Interviewer: The target is a RelE/ParE family toxin from a type II toxin-antitoxin system in Planctomycetia.

Target sequence: MKPARLHSLAQAEIVRAVAFYNDARAGLGDEFADEVEAAIARIERHPKAAPPDRNGYRKCVVGKRFPYAIFYYEYDAHVWVASVYHSSREPDAWTDRTPETGDSN

Starting minibinder: MSEEVDWELVEKALDAAERAAKRDPKAFEEFKRIIRKYLESGANISLEFEVLRWGARAGIPSSDVLFMLEFMERFKDDRGLAREIVEKILRL

In silico complex, binder last:
């Protein structure tokens, strides 16, 4: 099991998506947050379960109801979540994100 | 000592907490329960999601939620200072 850390922009993506879903229907943002947290827990237990893509990132689908994926990179001590990204949005908007200084291991 | 601390972040987190306490004191009591757990366990994904859900339910501005999350991550290894700041939050 390897603890995950979130890029600050990934945190912002989650916060904004939760607000979006709550505006669409009360409580839906909570359901989205639950699915994201569960997906992160799966990544922590099995960080190598998904193969890396051509950029070195690995992908974990959040859930069938939410068209989001978690894009992450495995480091020695941590899993680095670079993005929680809507799959219909501009691809690769997050691929230039690097670990934040001081926490990159 | 204080020279090594990001006092701007501390101020932003305290201001966010004060705004939440004034906005909805009942919802802020829920936040107090979460931040007390932070004193016991330090930062972890579960607590981050508790804050995130709390902020969404209480209508806390996204920027204030993010200041609180950044505080929790930044001070996860400075438990003495984290305790001092959290104790200020708990008195609001």
């Amino acid at each position: 099991m390897k603890p995950a850390r979130l890029h600050s922009l990934a945190q912002a993506e989650i916060v904004r998506a939760v607000a979006f879903y709550n505006d669409a229907r009360a409580g839906l943002g909570d359901e989205f947050a639950d699915e994201v947290e569960a997906a992160i827990a799966r990544i922590e237990r099995h960080p190598k379960a998904a193969p890396p893509d051509r950029n070195g990132y690995r992908k974990c689908v959040v859930g069938k109801r939410f068209p989001y994926a978690i894009f992450y990179y495995e480091y020695d001590a941590h899993v680095w979540v670079a993005s929680v990204y809507h799959s219909s949005r501009e691809p690769d908007a997050w691929t230039d994100r690097t670990p934040e200084t001081g926490d990159s291991n | 000592m204080s020279e090594e601390v990001d006092w701007e972040l501390v101020e932003k987190a305290l201001d966010a907490a004060e705004r939440a306490a004034k906005r909805d004191p009942k919802a802020f009591e829920e936040f107090k329960r979460i931040i007390r757990k932070y004193l016991e366990s330090g930062a972890n994904i579960s607590l981050e999601f508790e804050v995130l859900r709390w902020g969404a339910r209480a209508g806390i501005p996204s920027s204030d939620v993010l200041f609180m999350l950044e505080f929790m991550e930044r001070f996860k290894d400075d438990r003495g200072l984290a305790r001092e700041i959290v104790e200020k939050i708990l008195r609001l």

How does this design sit?

Designer: Mainly on its third and fourth helices. Binder I45, F49, L52 and L66 cover a largely nonpolar patch that includes target L6, I14, V15 and I40. Binder R53 forms salt bridges with target D34 and E37, and binder R57 with target D30. Every structure and binding effect here is computed, not measured.

Interviewer: What does the mutant R53Y/A56S do?

Designer: Predicted binding is greatly reduced, with no reliable pose. Tyrosine lacks the charge that pairs R53 with target D34 and E37, a plausible cause, though the serine arrives with it.

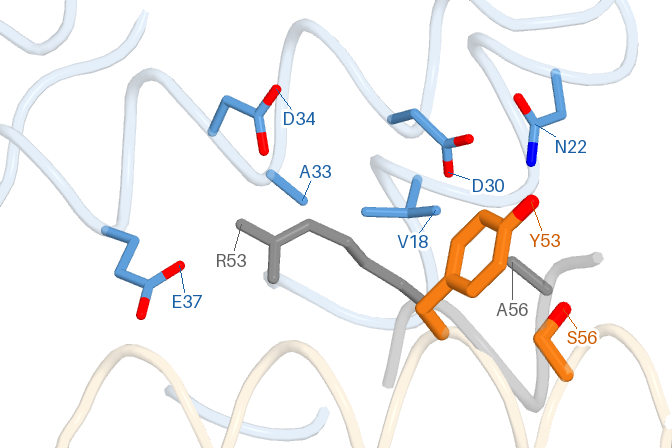
R53Y/A56S overlaid on the earlier pose near target N22, D34 and E37, with old side chains gray, new ones orange and target residues blue. Dashes in these pictures mark polar contacts in a single prediction; a bond that most other predictions lack is treated as absent in the text.

Interviewer: And F49M/V65P?

Designer: Computed binding goes down sharply. Methionine keeps much of the ring's packing but loses target I40. Proline gives up a faint contact with target V15 and may distort helix 4.

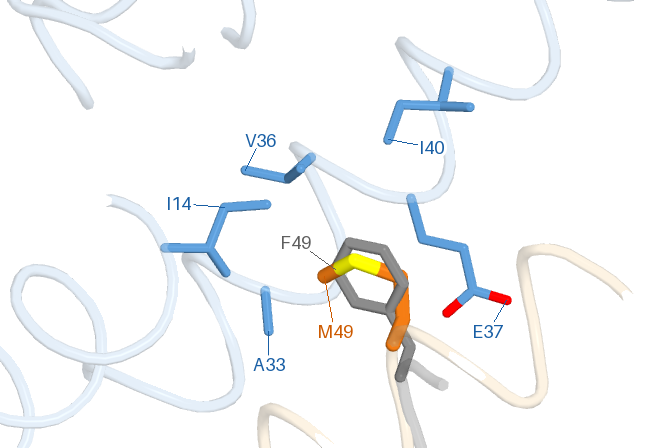
F49M beside target I14, A33, V36, E37 and I40.

Interviewer: How does E48Q/A56S fare?

Designer: Predicted binding is improved, making this the working design. Both helix 3 positions only graze the target before the swaps. Now Q48 hydrogen-bonds to target Q11, and S56 to target N22. Neutral polar groups seem to suit these amides, though either swap could supply the gain.

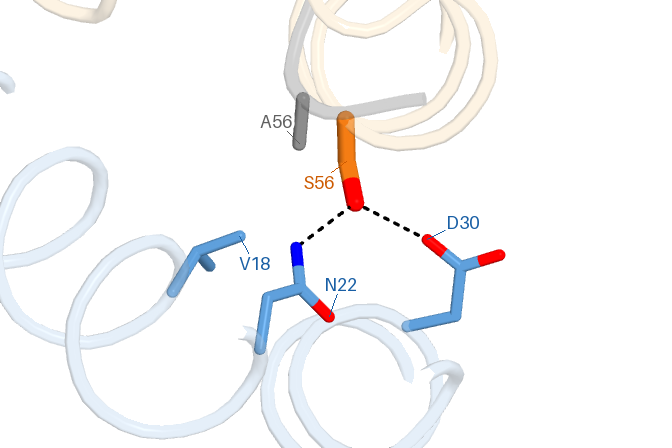
A56S near target V18, N22 and D30.

Interviewer: What about F49M/L69V on that design?

Designer: It is strongly disfavored by the calculation, and no dependable pose emerges. Flexible methionine may fill the ring's site poorly, while valine shortens a side chain near target Q11 and is less suited to a helix.

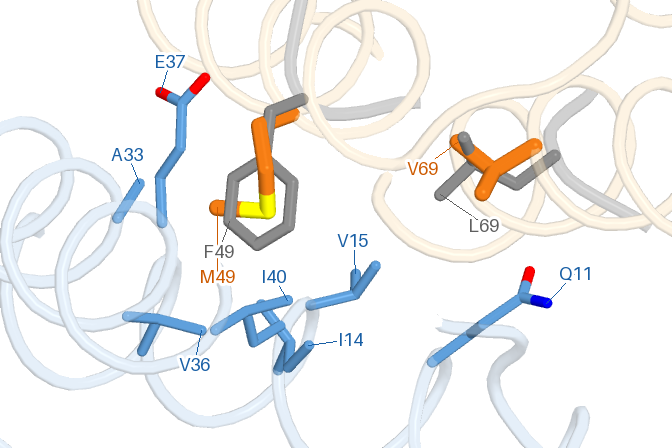
F49M/L69V with target Q11, I14, V15 and I40.

Interviewer: And F49L/S56L?

Designer: Predicted affinity is much lower. L49 retains target A33 and E37 but loses I14, V36 and I40. L56 trades the hydrogen bond to target N22 for packing on V18. Both losses could matter.

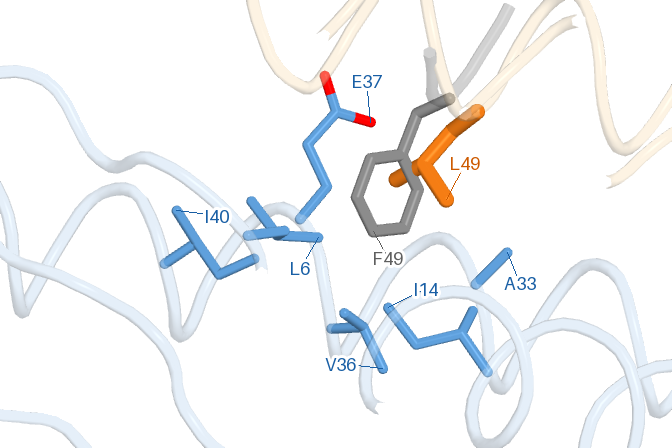
F49L among target I14, A33, V36, E37 and I40.

Interviewer: What happens with L52G/E73Y?

Designer: Computed binding goes down. Glycine removes the leucine's packing against target I14, V15 and V18. In helix 4, Y73 hydrogen-bonds to target E100 and D103, but the working design's salt bridge from E73 to target R5 is gone. The new bonds apparently don't compensate.

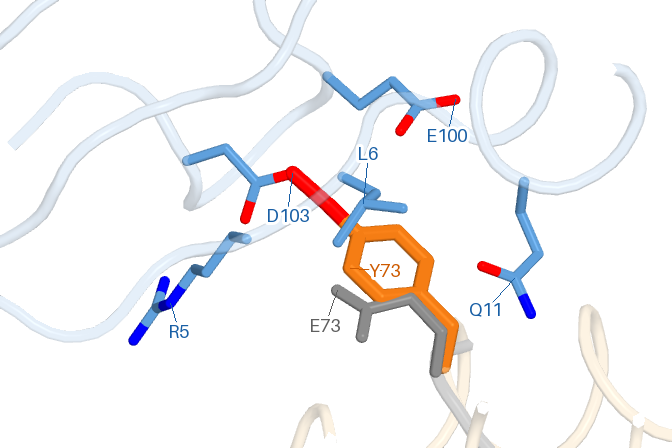
E73Y near target R5, E100 and D103.

Interviewer: How about M68F/E70G?

Designer: The calculation favors it, so both swaps join the working design. Position 68 has no stable target contact either way, and position 70 only brushes target Q11. Binder D77 no longer sits close to the like-charged target D103, but the contacts don't really explain the gain.

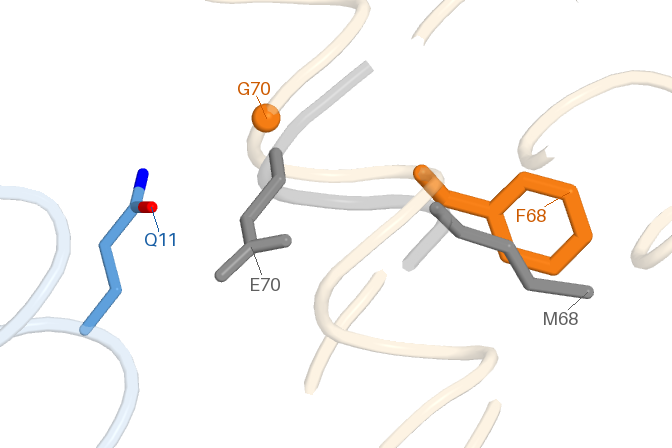
M68F/E70G with target Q11.

Interviewer: And L66F/R74Q?

Designer: Predicted binding is reduced. Leucine lies against target Q11, A12 and V15, whereas phenylalanine keeps only A12. Position 74 stays off the interface, so a poorly fitting ring is the likelier cause.

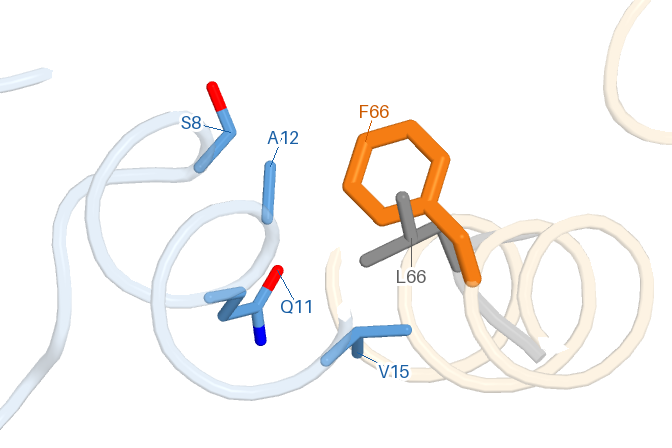
L66F beside target S8, Q11, A12 and V15.

Interviewer: What does F49A/S62H give?

Designer: Far lower predicted affinity, and no trustworthy pose. Alanine cannot span the surface from target I14 to I40 as phenylalanine does. Histidine also adds bulk near target V15 and A19, with an unknown effect.

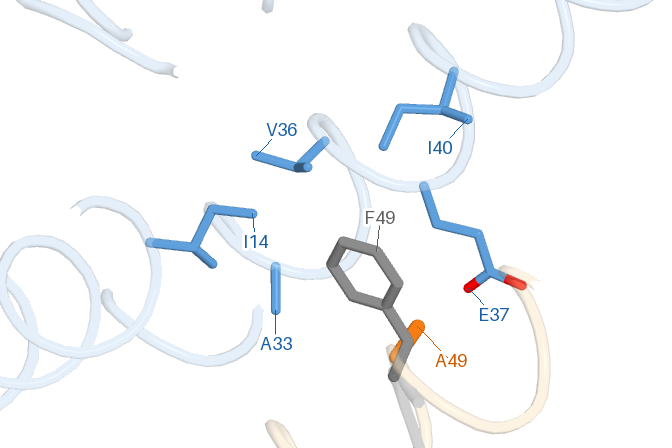
F49A with target I14, A33, V36, E37 and I40.

Interviewer: And S46N/F49M?

Designer: Computed binding drops steeply. Position 46 skims target E37 before and after, while M49 holds only target A33 and E37. The bond from binder Q48 to target Q11 also disappears, suggesting the disturbance spreads along helix 3.

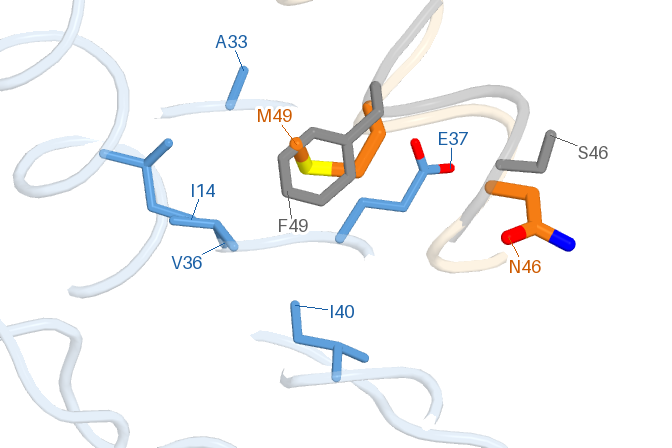
S46N/F49M near target I14, A33, E37 and I40.

Interviewer: What about L52V/L69M?

Designer: Predicted binding is essentially unchanged, and the working design stays. V52 only lightly touches target V15, V18 and A33, while M69 rests on target Q11 as leucine does. Position 52 seems to tolerate a smaller nonpolar group, unless methionine offsets a loss.

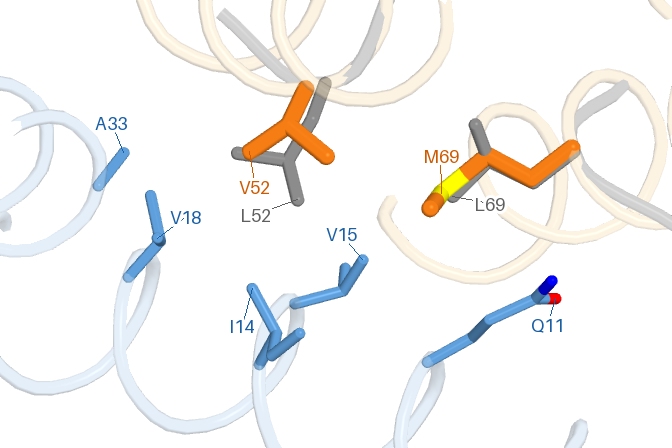
L52V/L69M with target Q11, I14, V15, V18 and A33.

Interviewer: And S46Y/L52E?

Designer: The calculation heavily disfavors it and finds no convincing pose. Glutamate would put a charge against nonpolar target I14, V15 and V18, which is usually costly. Tyrosine might also crowd target E37.

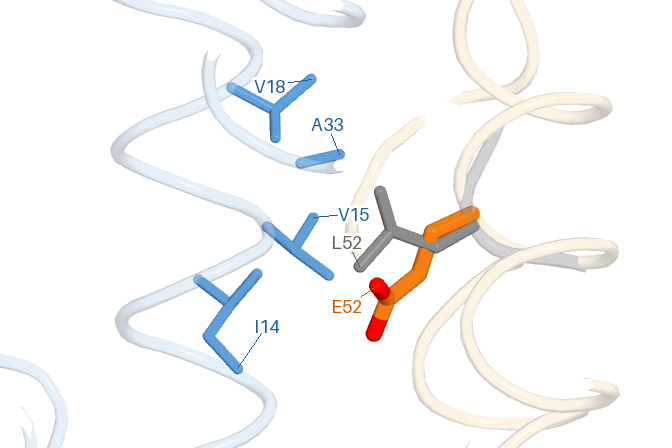
L52E overlaid on the earlier pose beside target I14, V15, V18 and A33.

Interviewer: How does R53S/L69V do?

Designer: Predicted affinity is much lower. Serine loses the salt bridges to target D34 and E37, and binder R57 loses its own to target D30. V69 scarcely reaches target Q11. As with R53Y, the result suggests this acidic stretch needs a positive partner, though valine may contribute.

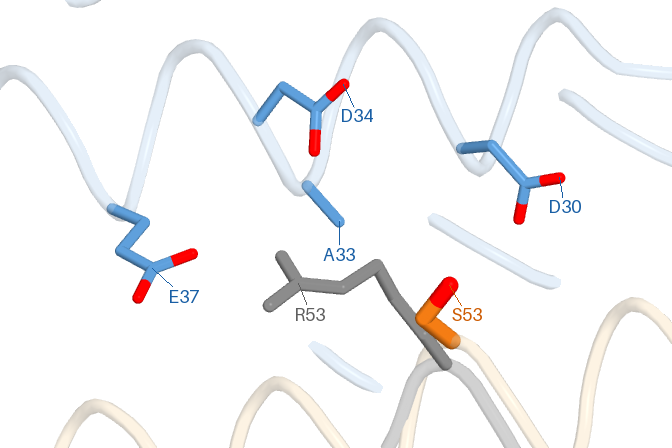
R53S near target D30, A33, D34 and E37.

Interviewer: And F49W/E73A?

Designer: Computed binding goes down. Tryptophan keeps most of the ring's contacts, but both it and binder I45 lose target I40, perhaps because the larger ring shifts the helix. Alanine also removes the salt bridge to target R5.

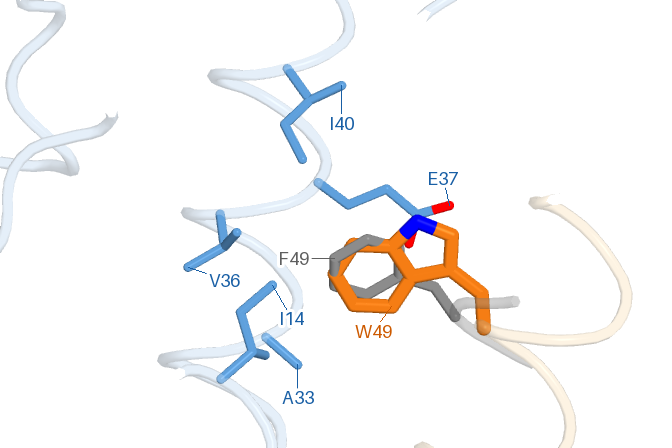
F49W among target I14, A33, V36, E37 and I40.

Interviewer: What comes of S62D/F75Y?

Designer: Predicted affinity is higher, and this becomes the working design. D62 sits against target V15, which serine only grazes, while position 75 stays clear of the target. Hydrogen bonds involving backbone appear between binder L69 and target Q11, and between binder E73 and target R5. Helix 4 may settle more snugly, but neither swap can be credited alone.

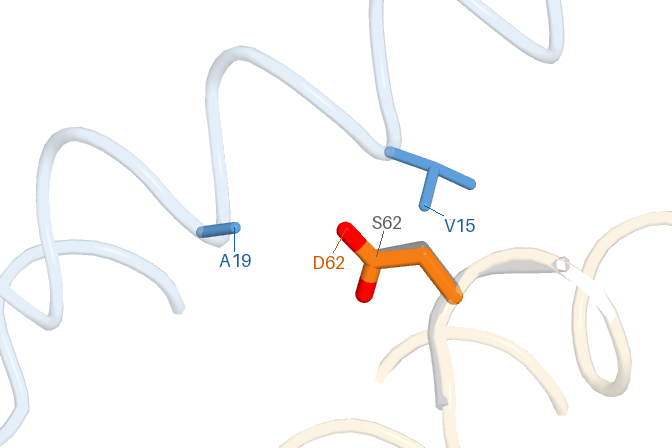
S62D beside target V15 and A19.

Interviewer: And F49L/K76V?

Designer: Predicted binding is reduced. L49 keeps only target E37. In the binder's loop, valine loses the lysine's hydrogen bond to the target A4 backbone and most of its contact with target R5. Removing the like charge beside R5 apparently isn't enough to compensate.

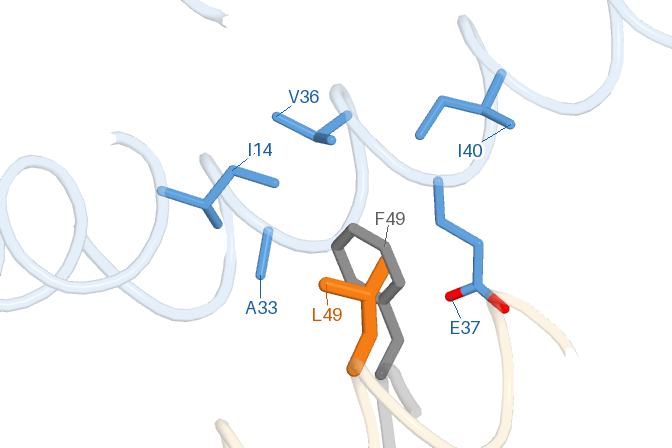
F49L with target I14, A33, V36, E37 and I40.

Interviewer: What about A20F/F49A?

Designer: It is strongly disfavored by the calculation, with no credible pose. Position 20, in helix 1, has no stable target contact in the working design, so losing the ring at 49 is the likelier cause, although F20 could disturb the binder's fold.

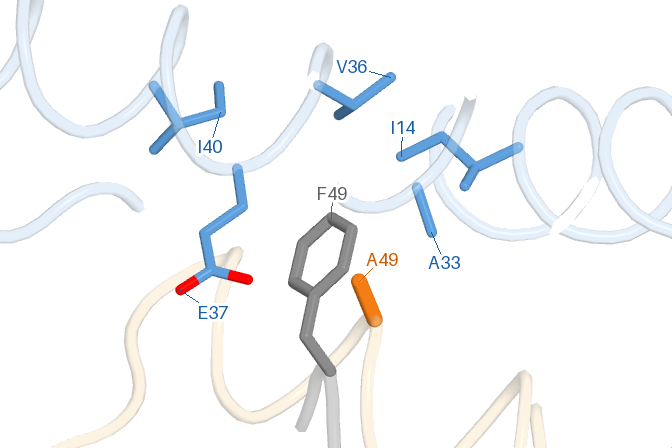
F49A near target I14, A33, V36, E37 and I40.

Interviewer: Which design comes out best?

Designer: The one carrying E48Q/A56S/S62D/M68F/E70G/F75Y. Its predicted binding is greatly improved over the start, and its modelled interface is confident.

Final sequence: MSEEVDWELVEKALDAAERAAKRDPKAFEEFKRIIRKYLESGANISLQFEVLRWGSRAGIPDSDVLFFLGFMERYKDDRGLAREIVEKILRL

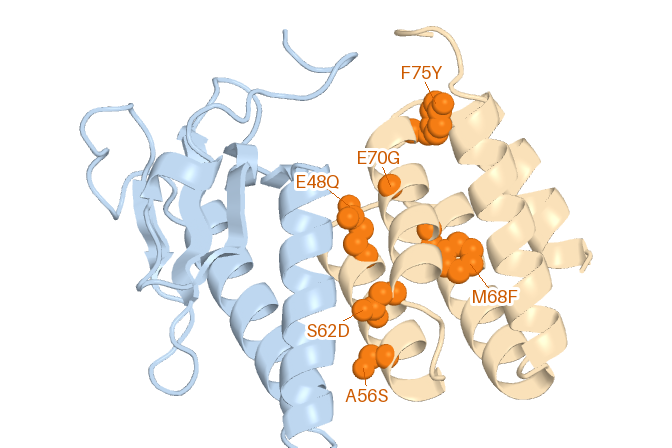
The final complex, with the target pale blue, the binder pale orange and side chains that differ from the start as orange spheres.

Interviewer: What does this target want from a binder?

Designer: The predictions favor a nonpolar center built from binder I45, F49, L52 and L66. Phenylalanine at 49 is the clearest preference: every mutant replacing it has lower predicted affinity, though each carries another swap. Position 52 appears to accept leucine or valine, and 66 to prefer leucine over phenylalanine.

Around that center, they favor binder R53 and R57 facing target D30, D34 and E37, with binder Q48 and S56 hydrogen-bonding to target Q11 and N22. Binder D62 against target V15, leucine or methionine at 69, E73 paired with target R5, and K76 reaching the target A4 backbone complete the pattern.

They argue against changing the ring at 49, putting charge or glycine at 52, removing the positive charge at 53, and placing proline at 65 or valine at 69, with the caution that each is seen only alongside another swap.